Interviewer: A leucine in one of the target's loops touches two helices of the starting binder at once. The target is a putative pre-16S rRNA nuclease from Acidobacteriota, possibly just one domain, and the binder is an 86-residue miniprotein.

Target: MTDMDSQPLSRTLAIDIGDAFVGLAMTDRLGVTIEPLFTLRRTRLKDDVKNIARLVRKHEITEIVAGLPLNMDGTEGKRALVSREFAEAVAQATGIAVVCFDERLTTREAHERLNQAGYGTQNRKEVLDQVAAVVLLESYLAEKAYRAARETPPVV

Starting binder: STAERIERHKIAYVLAQRRYRRYKLAGRRREAREALKEFIRVMEDFLRFLQRLIARGGVSDEDELERVSRYLSFLIARYRAELARM

Predicted starting complex, target first:
């Protein structure tokens, strides 16, 4: 029997790739808690990717998910192509496959959470990038859990 | 195995949390209240499992189990207070 009980616990990094910033969040090694890390200001692709690779090594990341900003009709536009290019560069630099995850609803949910917390549209930009990365990661983990449990999301 | 049991508890945690959040964000107060009761039960089960693992000893990553256990204890207390206000 192979040593399956010695397999390391895993940690997932979520990357929300925007025009000016990259939002980041990660799990603990059990995959239970989700921590917003910080937002990186975009510079050159090579330098942005090196910063991500450093985080991946520092935190022993074993899985990476990147938001895929599809058009509302489900097609890929310019933003989605930029996100795929970024994700591919991260995969090459880290050796970890990057899952591209449909984020059409994560930005909406991030806004809804800020509304319920009392942030108005005038005050929310400073926190939205952090919340969006957390929502992306929560949505990804929920999708995996629904698949593993063979359940459907609740109707709301 | 221990890893498989942790995974089953994690899946239950993630599903219960997501169900509660979706009903709460949608303003579905009755369903959110019932989902929160279930989320608390799931967290309590998970916490008891982790506490038994820590008490037995001999597990890898004991520090991580202790951190998650403290986090779950905090969440349970917070959400029980929230439930009482609903």
């Amino acid at each position: 029997m192979t040593d399956m009980d010695s397999q390391p616990l895993s940690r997932t990094l979520a990357i929300d790739i925007g025009d000016a910033f990259v939002g980041l969040a990660m799990t603990d090694r059990l995959g239970v808690t989700i921590e917003p890390l910080f937002t990186l200001r975009r510079t050159r692709l090579k330098d942005d990717v090196k910063n991500i690779a450093r985080l991946v090594r520092k935190h022993e990341i074993t899985e990476i998910v990147a938001g895929l900003p599809l058009n509302m009709d489900g097609t890929e536009g310019k933003r989605a192509l930029v996100s795929r290019e970024f994700a591919e560069a991260v995969a090459q630099a880290t050796g970890i496959a990057v899952v591209c995850f449909d984020e059409r609803l994560t930005t909406r949910e991030a806004h809804e959470r800020l509304n319920q917390a009392g942030y108005g549209t005038q005050n929310r930009k400073e926190v939205l990038d952090q919340v969006a990365a957390v929502v992306l990661l929560e949505s990804y983990l929920a999708e995996k859990a629904y698949r593993a449990a063979r359940e459907t999301p609740p109707v709301v | 195995s221990t890893a498989e049991r942790i995974e089953r508890h994690k899946i239950a945690y993630v599903l219960a949390q997501r169900r509660y959040r979706r009903y709460k964000l949608a303003g579905r107060r009755r369903e959110a209240r019932e989902a929160l009761k279930e989320f608390i039960r799931v967290m309590e089960d998970f916490l008891r499992f982790l506490q038994r693992l820590i008490a037995r000893g001999g597990v890898s990553d004991e520090d991580e189990l202790e951190r998650v256990s403290r986090y779950l204890s905090f969440l349970i207390a917070r959400y029980r207070a929230e439930l009482a206000r609903m």

Where does that leucine fit in?

Designer: It is Leu30, which meets the binder's first and third helices. The first helix continues past the target's Ala142, Ala145 and Tyr146 toward a charged patch and the C-terminal tail. All structures here are predicted, and each outcome comes from comparing computed interfaces, not from measurement.

Interviewer: What does the binder mutant Arg18→Gln + Arg28→Tyr do?

Designer: It ranks far lower than the start. In the first helix, position 18 keeps touching the target's Ala142 but loses a salt bridge to Glu109, along with a like-charge neighbour, Arg113. Loop position 28 loses its faint touch on the tail. Either mutation could be responsible, and neither is kept.

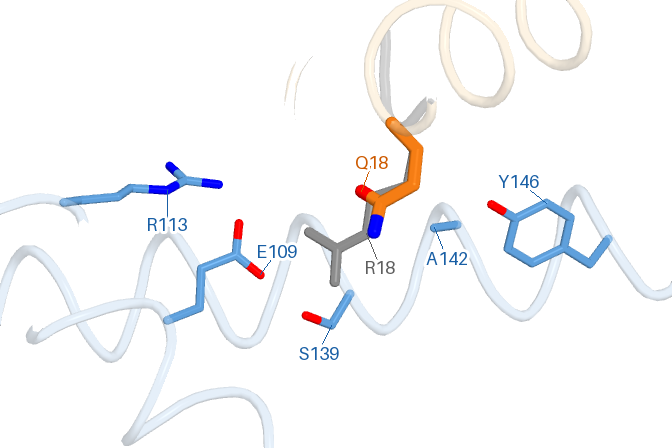
Arg18→Gln near the target's Glu109, Arg113 and Ala142, with the old side chain gray, the new one orange and target residues blue. Only one of the repeated predictions is pictured each time, with dashes for its possible hydrogen bonds; the description keeps to bonds found in a majority of the models.

Interviewer: And Asp61→Leu + Arg67→Tyr?

Designer: That mutant is predicted to bind better and becomes the best design so far. Loop residue 61 gives up a salt bridge to the target's Arg29 but stays against Leu9, a natural partner for another leucine. In the third helix, Tyr67 reaches the target's Thr33, where arginine had no lasting contact. Added nonpolar contact may outweigh the lost charge pair.

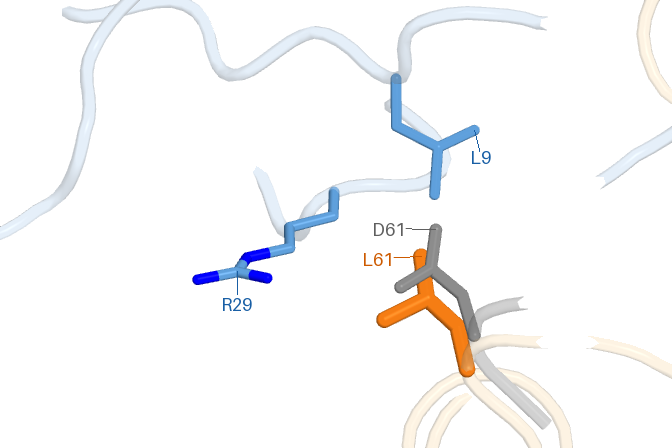
Asp61→Leu beside the target's Leu9 and Arg29.

Interviewer: How does Ser1→Asn + Glu64→Gln compare?

Designer: It scores below the best design so far. The binder's N-terminus stops grazing the target's Asp3. In the third helix, Gln64 still lies against the target's Arg29 and Leu30 but loses a hydrogen bond to the Arg29 backbone, and the binder's Tyr67 leaves Thr33. Which loss matters is unclear.

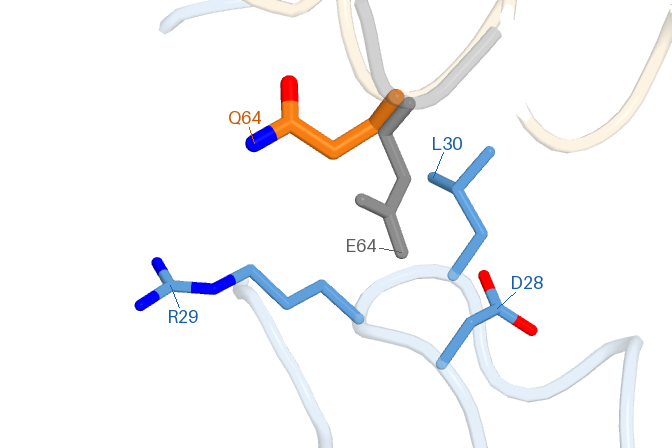
Glu64→Gln with the target's Asp28, Arg29 and Leu30.

Interviewer: What about Ala3→Ile + Lys10→Arg, both in the first helix?

Designer: The ranking is essentially unchanged, so they are not adopted. Position 3 trades the target's Gln7 for Leu9. Arg10 still touches Gly31, but lacks the lysine's contact with Val32 and its hydrogen bond to the Leu30 backbone. That bond appears dispensable, unless the isoleucine compensates.

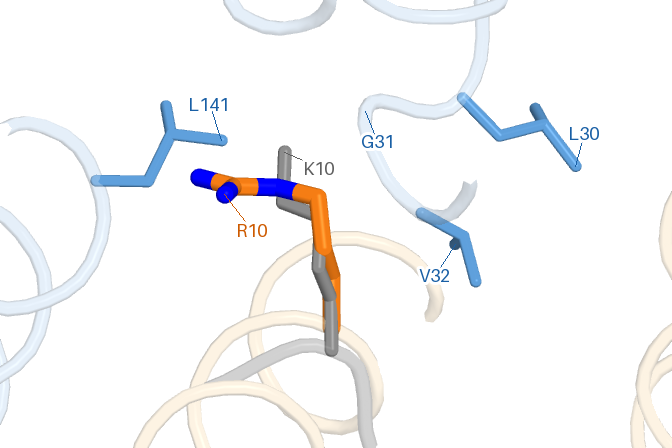
Lys10→Arg beside the target's Leu30, Gly31 and Val32.

Interviewer: Suppose that helix takes two aromatics, Leu15→Tyr + Lys24→Trp.

Designer: The modelled interaction gets much weaker. Trp24 gains packing and a hydrogen bond with the target's Gln116, which lysine only brushed. But Tyr15 keeps just Tyr146 of the leucine's two partners, losing Ala145, and the binder's Tyr13 and Val68 come away from the target's Val32 and Leu30. One of the bulky rings may shift how the binder sits.

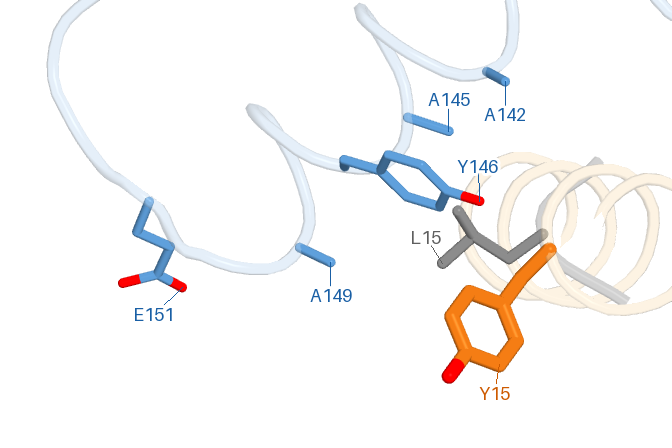
Leu15→Tyr near the target's Ala145 and Tyr146.

Interviewer: And Ser1→Thr + Tyr23→Ile?

Designer: This mutant is inferior by the score. Thr1 skims the target's Asp3 much as serine does. In the first helix, Ile23 loses the tyrosine's contact with Val156 of the target's tail. These small changes do not clearly explain the drop.

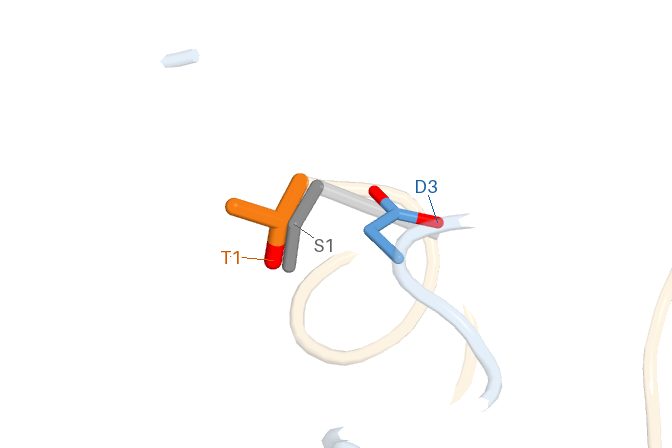
Ser1→Thr next to the target's Asp3.

Interviewer: What happens with Arg18→His + Leu25→Phe?

Designer: It ranks higher, and both mutations are carried forward. His18 gives up the arginine's bonds to the target's Glu109 and Ser139, escapes the positive Arg113, and keeps Ala142. It also packs against Tyr146 and hydrogen-bonds to it, which suits a polar ring. Further along the helix, Phe25 only grazes the charged patch where leucine packed, while the binder's Arg22 gains a hold on Pro154. Since glutamine at 18 also lacks the salt bridge, that loss alone may not explain the earlier fall.

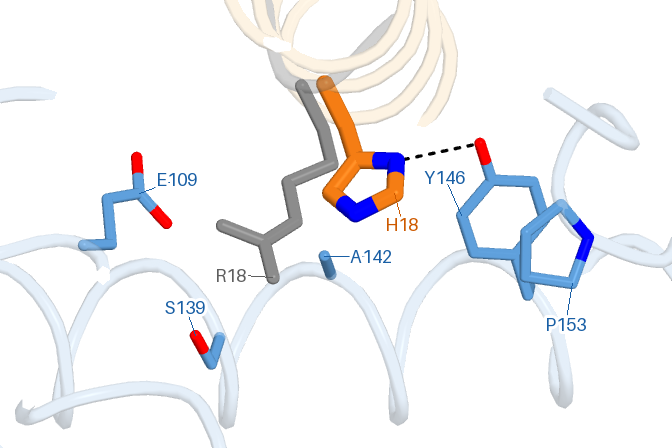
Arg18→His among the target's Glu109, Ser139, Ala142 and Tyr146.

Interviewer: How does Tyr23→Ala + Glu64→Asp fare?

Designer: It scores level with the best design so far, which stays. Ala23 loses the target's Pro154 and Val156. Asp64 keeps its packing and replaces the backbone hydrogen bond with a salt bridge to Arg29. The ring at 23 therefore looks optional, unless the new charge pair masks a cost.

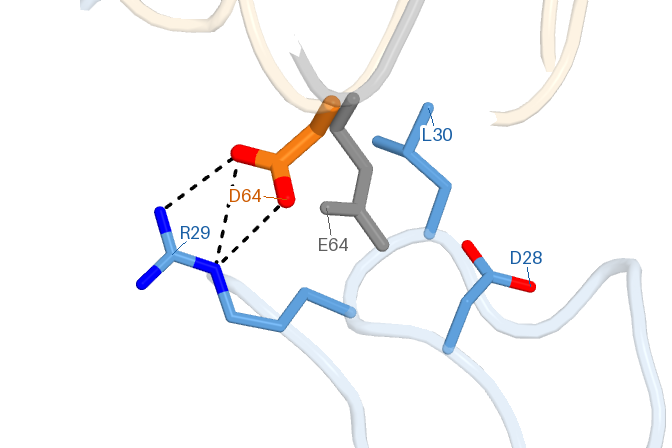
Glu64→Asp with the target's Asp28, Arg29 and Leu30.

Interviewer: What of Ile11→Ala + Arg22→Glu, in the first helix?

Designer: Predicted binding is far worse. Position 11 has only a light touch on the target's Ala145 either way. Arg22, however, lies along Pro153, Pro154 and Val156 and hydrogen-bonds to the Pro154 backbone, and glutamate does none of this. The binder's Arg19 also loses Pro154 and its salt bridge to Glu151. Releasing the tail is a plausible cause, though the previous mutant sheds some tail contacts harmlessly and Ala11 may contribute.

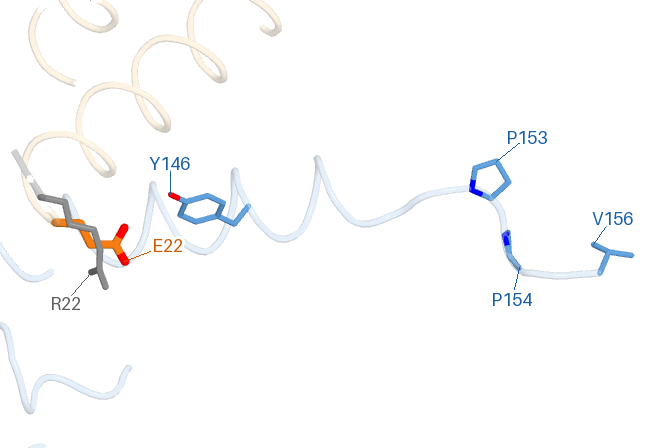
Arg22→Glu near the target's Tyr146, Pro153, Pro154 and Val156.

Interviewer: And Ile6→Phe + Tyr71→Arg?

Designer: The modelled interaction gets stronger, making this the best design so far. In the first helix, isoleucine touches only the target's Met4, whereas the larger Phe6 spans Met4, Leu30 and Val32, a nonpolar cluster well suited to a ring. In the third helix, Arg71 keeps Thr33 and adds a hydrogen bond to the backbone of the target's Ile34. Both look useful, but their shares cannot be separated.

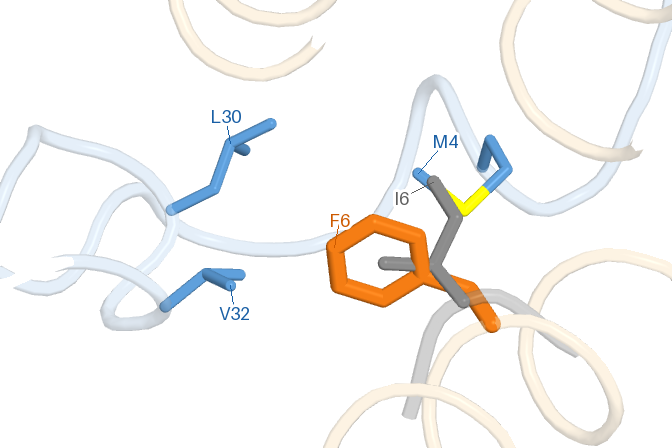
Ile6→Phe with the target's Met4, Leu30 and Val32.

Interviewer: What does Lys10→His + Leu53→Met give?

Designer: No real change in rank, and it is set aside. His10 keeps the target's Val32 and hydrogen-bonds to the backbone of Gly31 instead of Leu30. In the second helix, Met53 settles against the target's Met4, which leucine barely reaches. Position 10 seems to accept several hydrogen-bond donors.

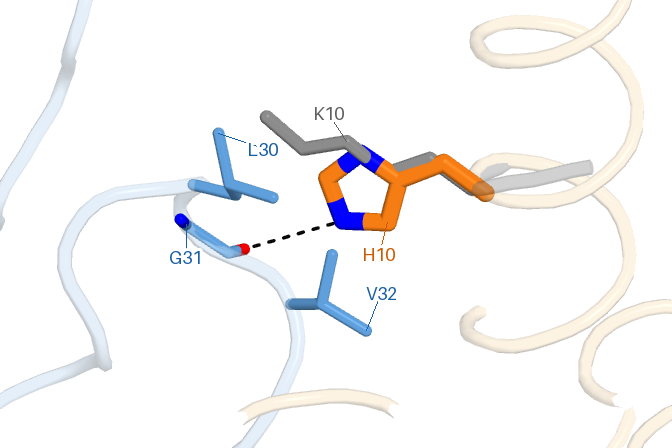
Lys10→His beside the target's Leu30, Gly31 and Val32.

Interviewer: How about Leu15→Ile + Arg19→Glu?

Designer: The two designs score alike, so the earlier one stands. Ile15 preserves both of the leucine's contacts, with the target's Ala145 and Tyr146, as the tyrosine did not. Glu19 loses Pro154 and the salt bridge to Glu151 but hydrogen-bonds to Tyr146. That new partner may be why a charge reversal is tolerated here.

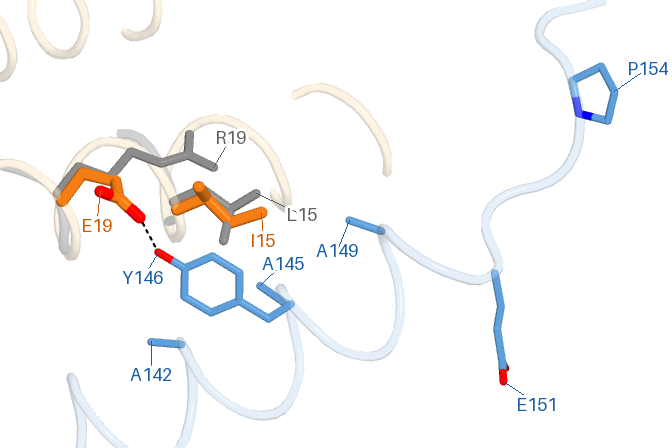
Leu15→Ile + Arg19→Glu near the target's Ala145, Tyr146, Glu151 and Pro154.

Interviewer: And Leu53→Ile + Val59→Lys?

Designer: It ranks about the same and is not kept. Ile53 rests against the target's Thr2, while loop residue 59 loses its faint contacts with the target's N-terminus. Nearby, the binder gains contacts with Gln7 and loses others with Asp3 and Asp5, so the changes may simply cancel.

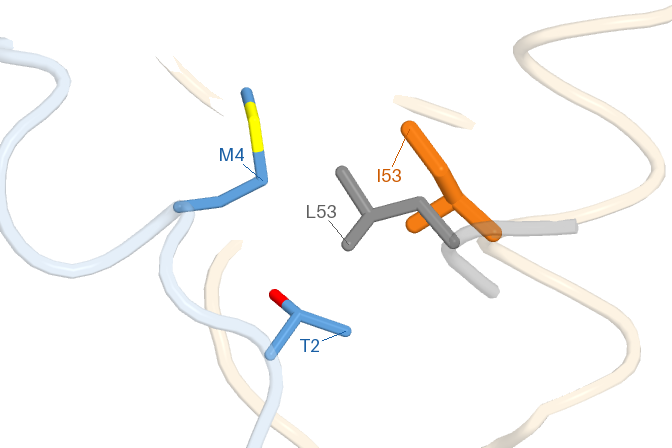
Leu53→Ile near the target's Thr2 and Met4.

Interviewer: What comes of Arg21→Lys + Glu64→Pro?

Designer: Predicted binding holds steady, and neither mutation is adopted. In the first helix, Arg21 pairs with the target's Glu109 and Glu138 and hydrogen-bonds to Ser139. Of those, lysine retains only Glu138, which may be enough. Pro64 loses Leu9 and a salt bridge to Arg29, yet still packs against Arg29 and Leu30. A negative charge at 64 thus seems unnecessary, and the drop with the glutamine mutant remains unexplained.

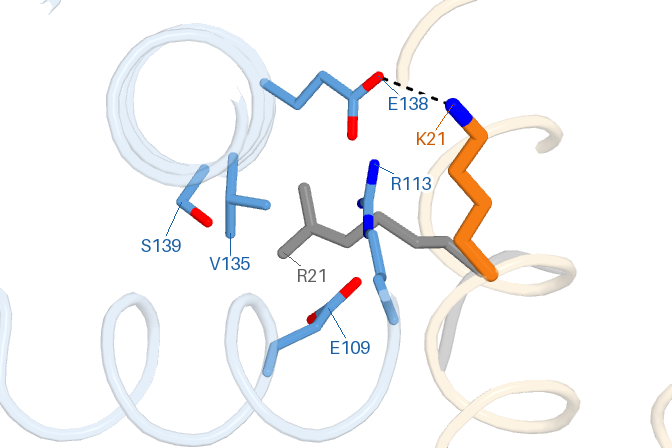
Arg21→Lys among the target's Glu109, Arg113, Glu138 and Ser139.

Interviewer: And Phe46→Tyr + Tyr67→Gly?

Designer: That mutant scores below the best design so far. In the second helix, position 46 touches the target's Val32 with either ring. Gly67 loses the tyrosine's packing on Asp28 and Glu35 and its hydrogen bond to Glu35, and the binder's Phe6 and Val68 lose Val32. Glycine also tends to loosen helices, so it is the likelier cause, though the added hydroxyl at 46 could contribute.

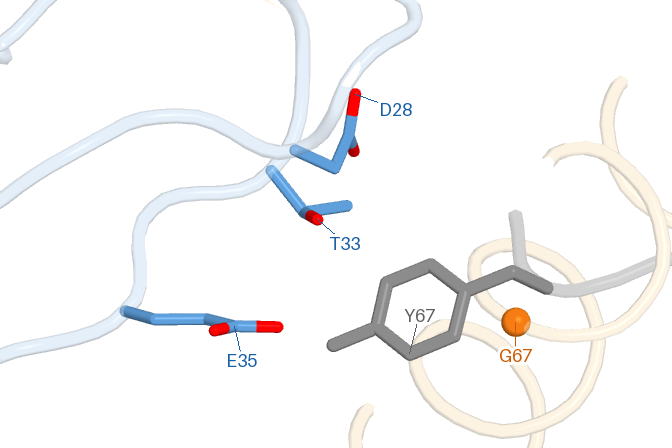
Tyr67→Gly with the target's Asp28, Thr33 and Glu35.

Interviewer: Which design is best overall?

Designer: The one carrying Ile6→Phe + Arg18→His + Leu25→Phe + Asp61→Leu + Arg67→Tyr + Tyr71→Arg. It ranks far higher than the start, and its interface is predicted with confidence.

Final binder: STAERFERHKIAYVLAQHRYRRYKFAGRRREAREALKEFIRVMEDFLRFLQRLIARGGVSLEDELEYVSRRLSFLIARYRAELARM

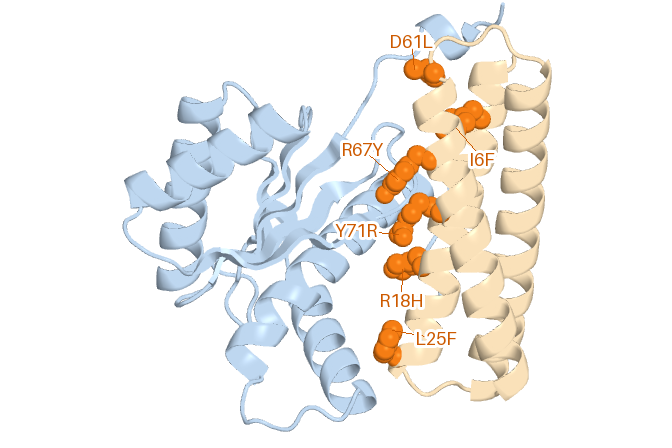
The whole final complex, with the target pale blue, the binder pale orange and side chains that differ from the start as orange spheres.

Interviewer: So what does this target want from a binder?

Designer: Bearing in mind that the mutations come in pairs, the predictions favor nonpolar cover for the target's Met4, Leu9, Leu30 and Val32, supplied by the binder's Phe6, Phe46, Leu61, Leu65 and Val68. Beside that patch, they favor Tyr67 and Arg71, which combine packing with hydrogen bonds to the target's Glu35 and Ile34 backbone.

Along the target's Ala142, Ala145 and Tyr146, they favor aliphatic side chains at binder positions 14 and 15 and histidine at 18. A positive residue at 21 suits the target's Glu138, and Arg22 suits its proline-rich tail. Binder positions 10, 19 and 53 appear more forgiving.

They disfavor aromatics at 15 and 24 together, glutamate at 22 with alanine at 11, glutamine at 18 with tyrosine at 28, and glycine at 67 with tyrosine at 46. Both mutants that replace Ser1 also rank lower. Individual salt bridges often seem expendable, so the predictions favor keeping the nonpolar contacts first and building hydrogen bonds around them.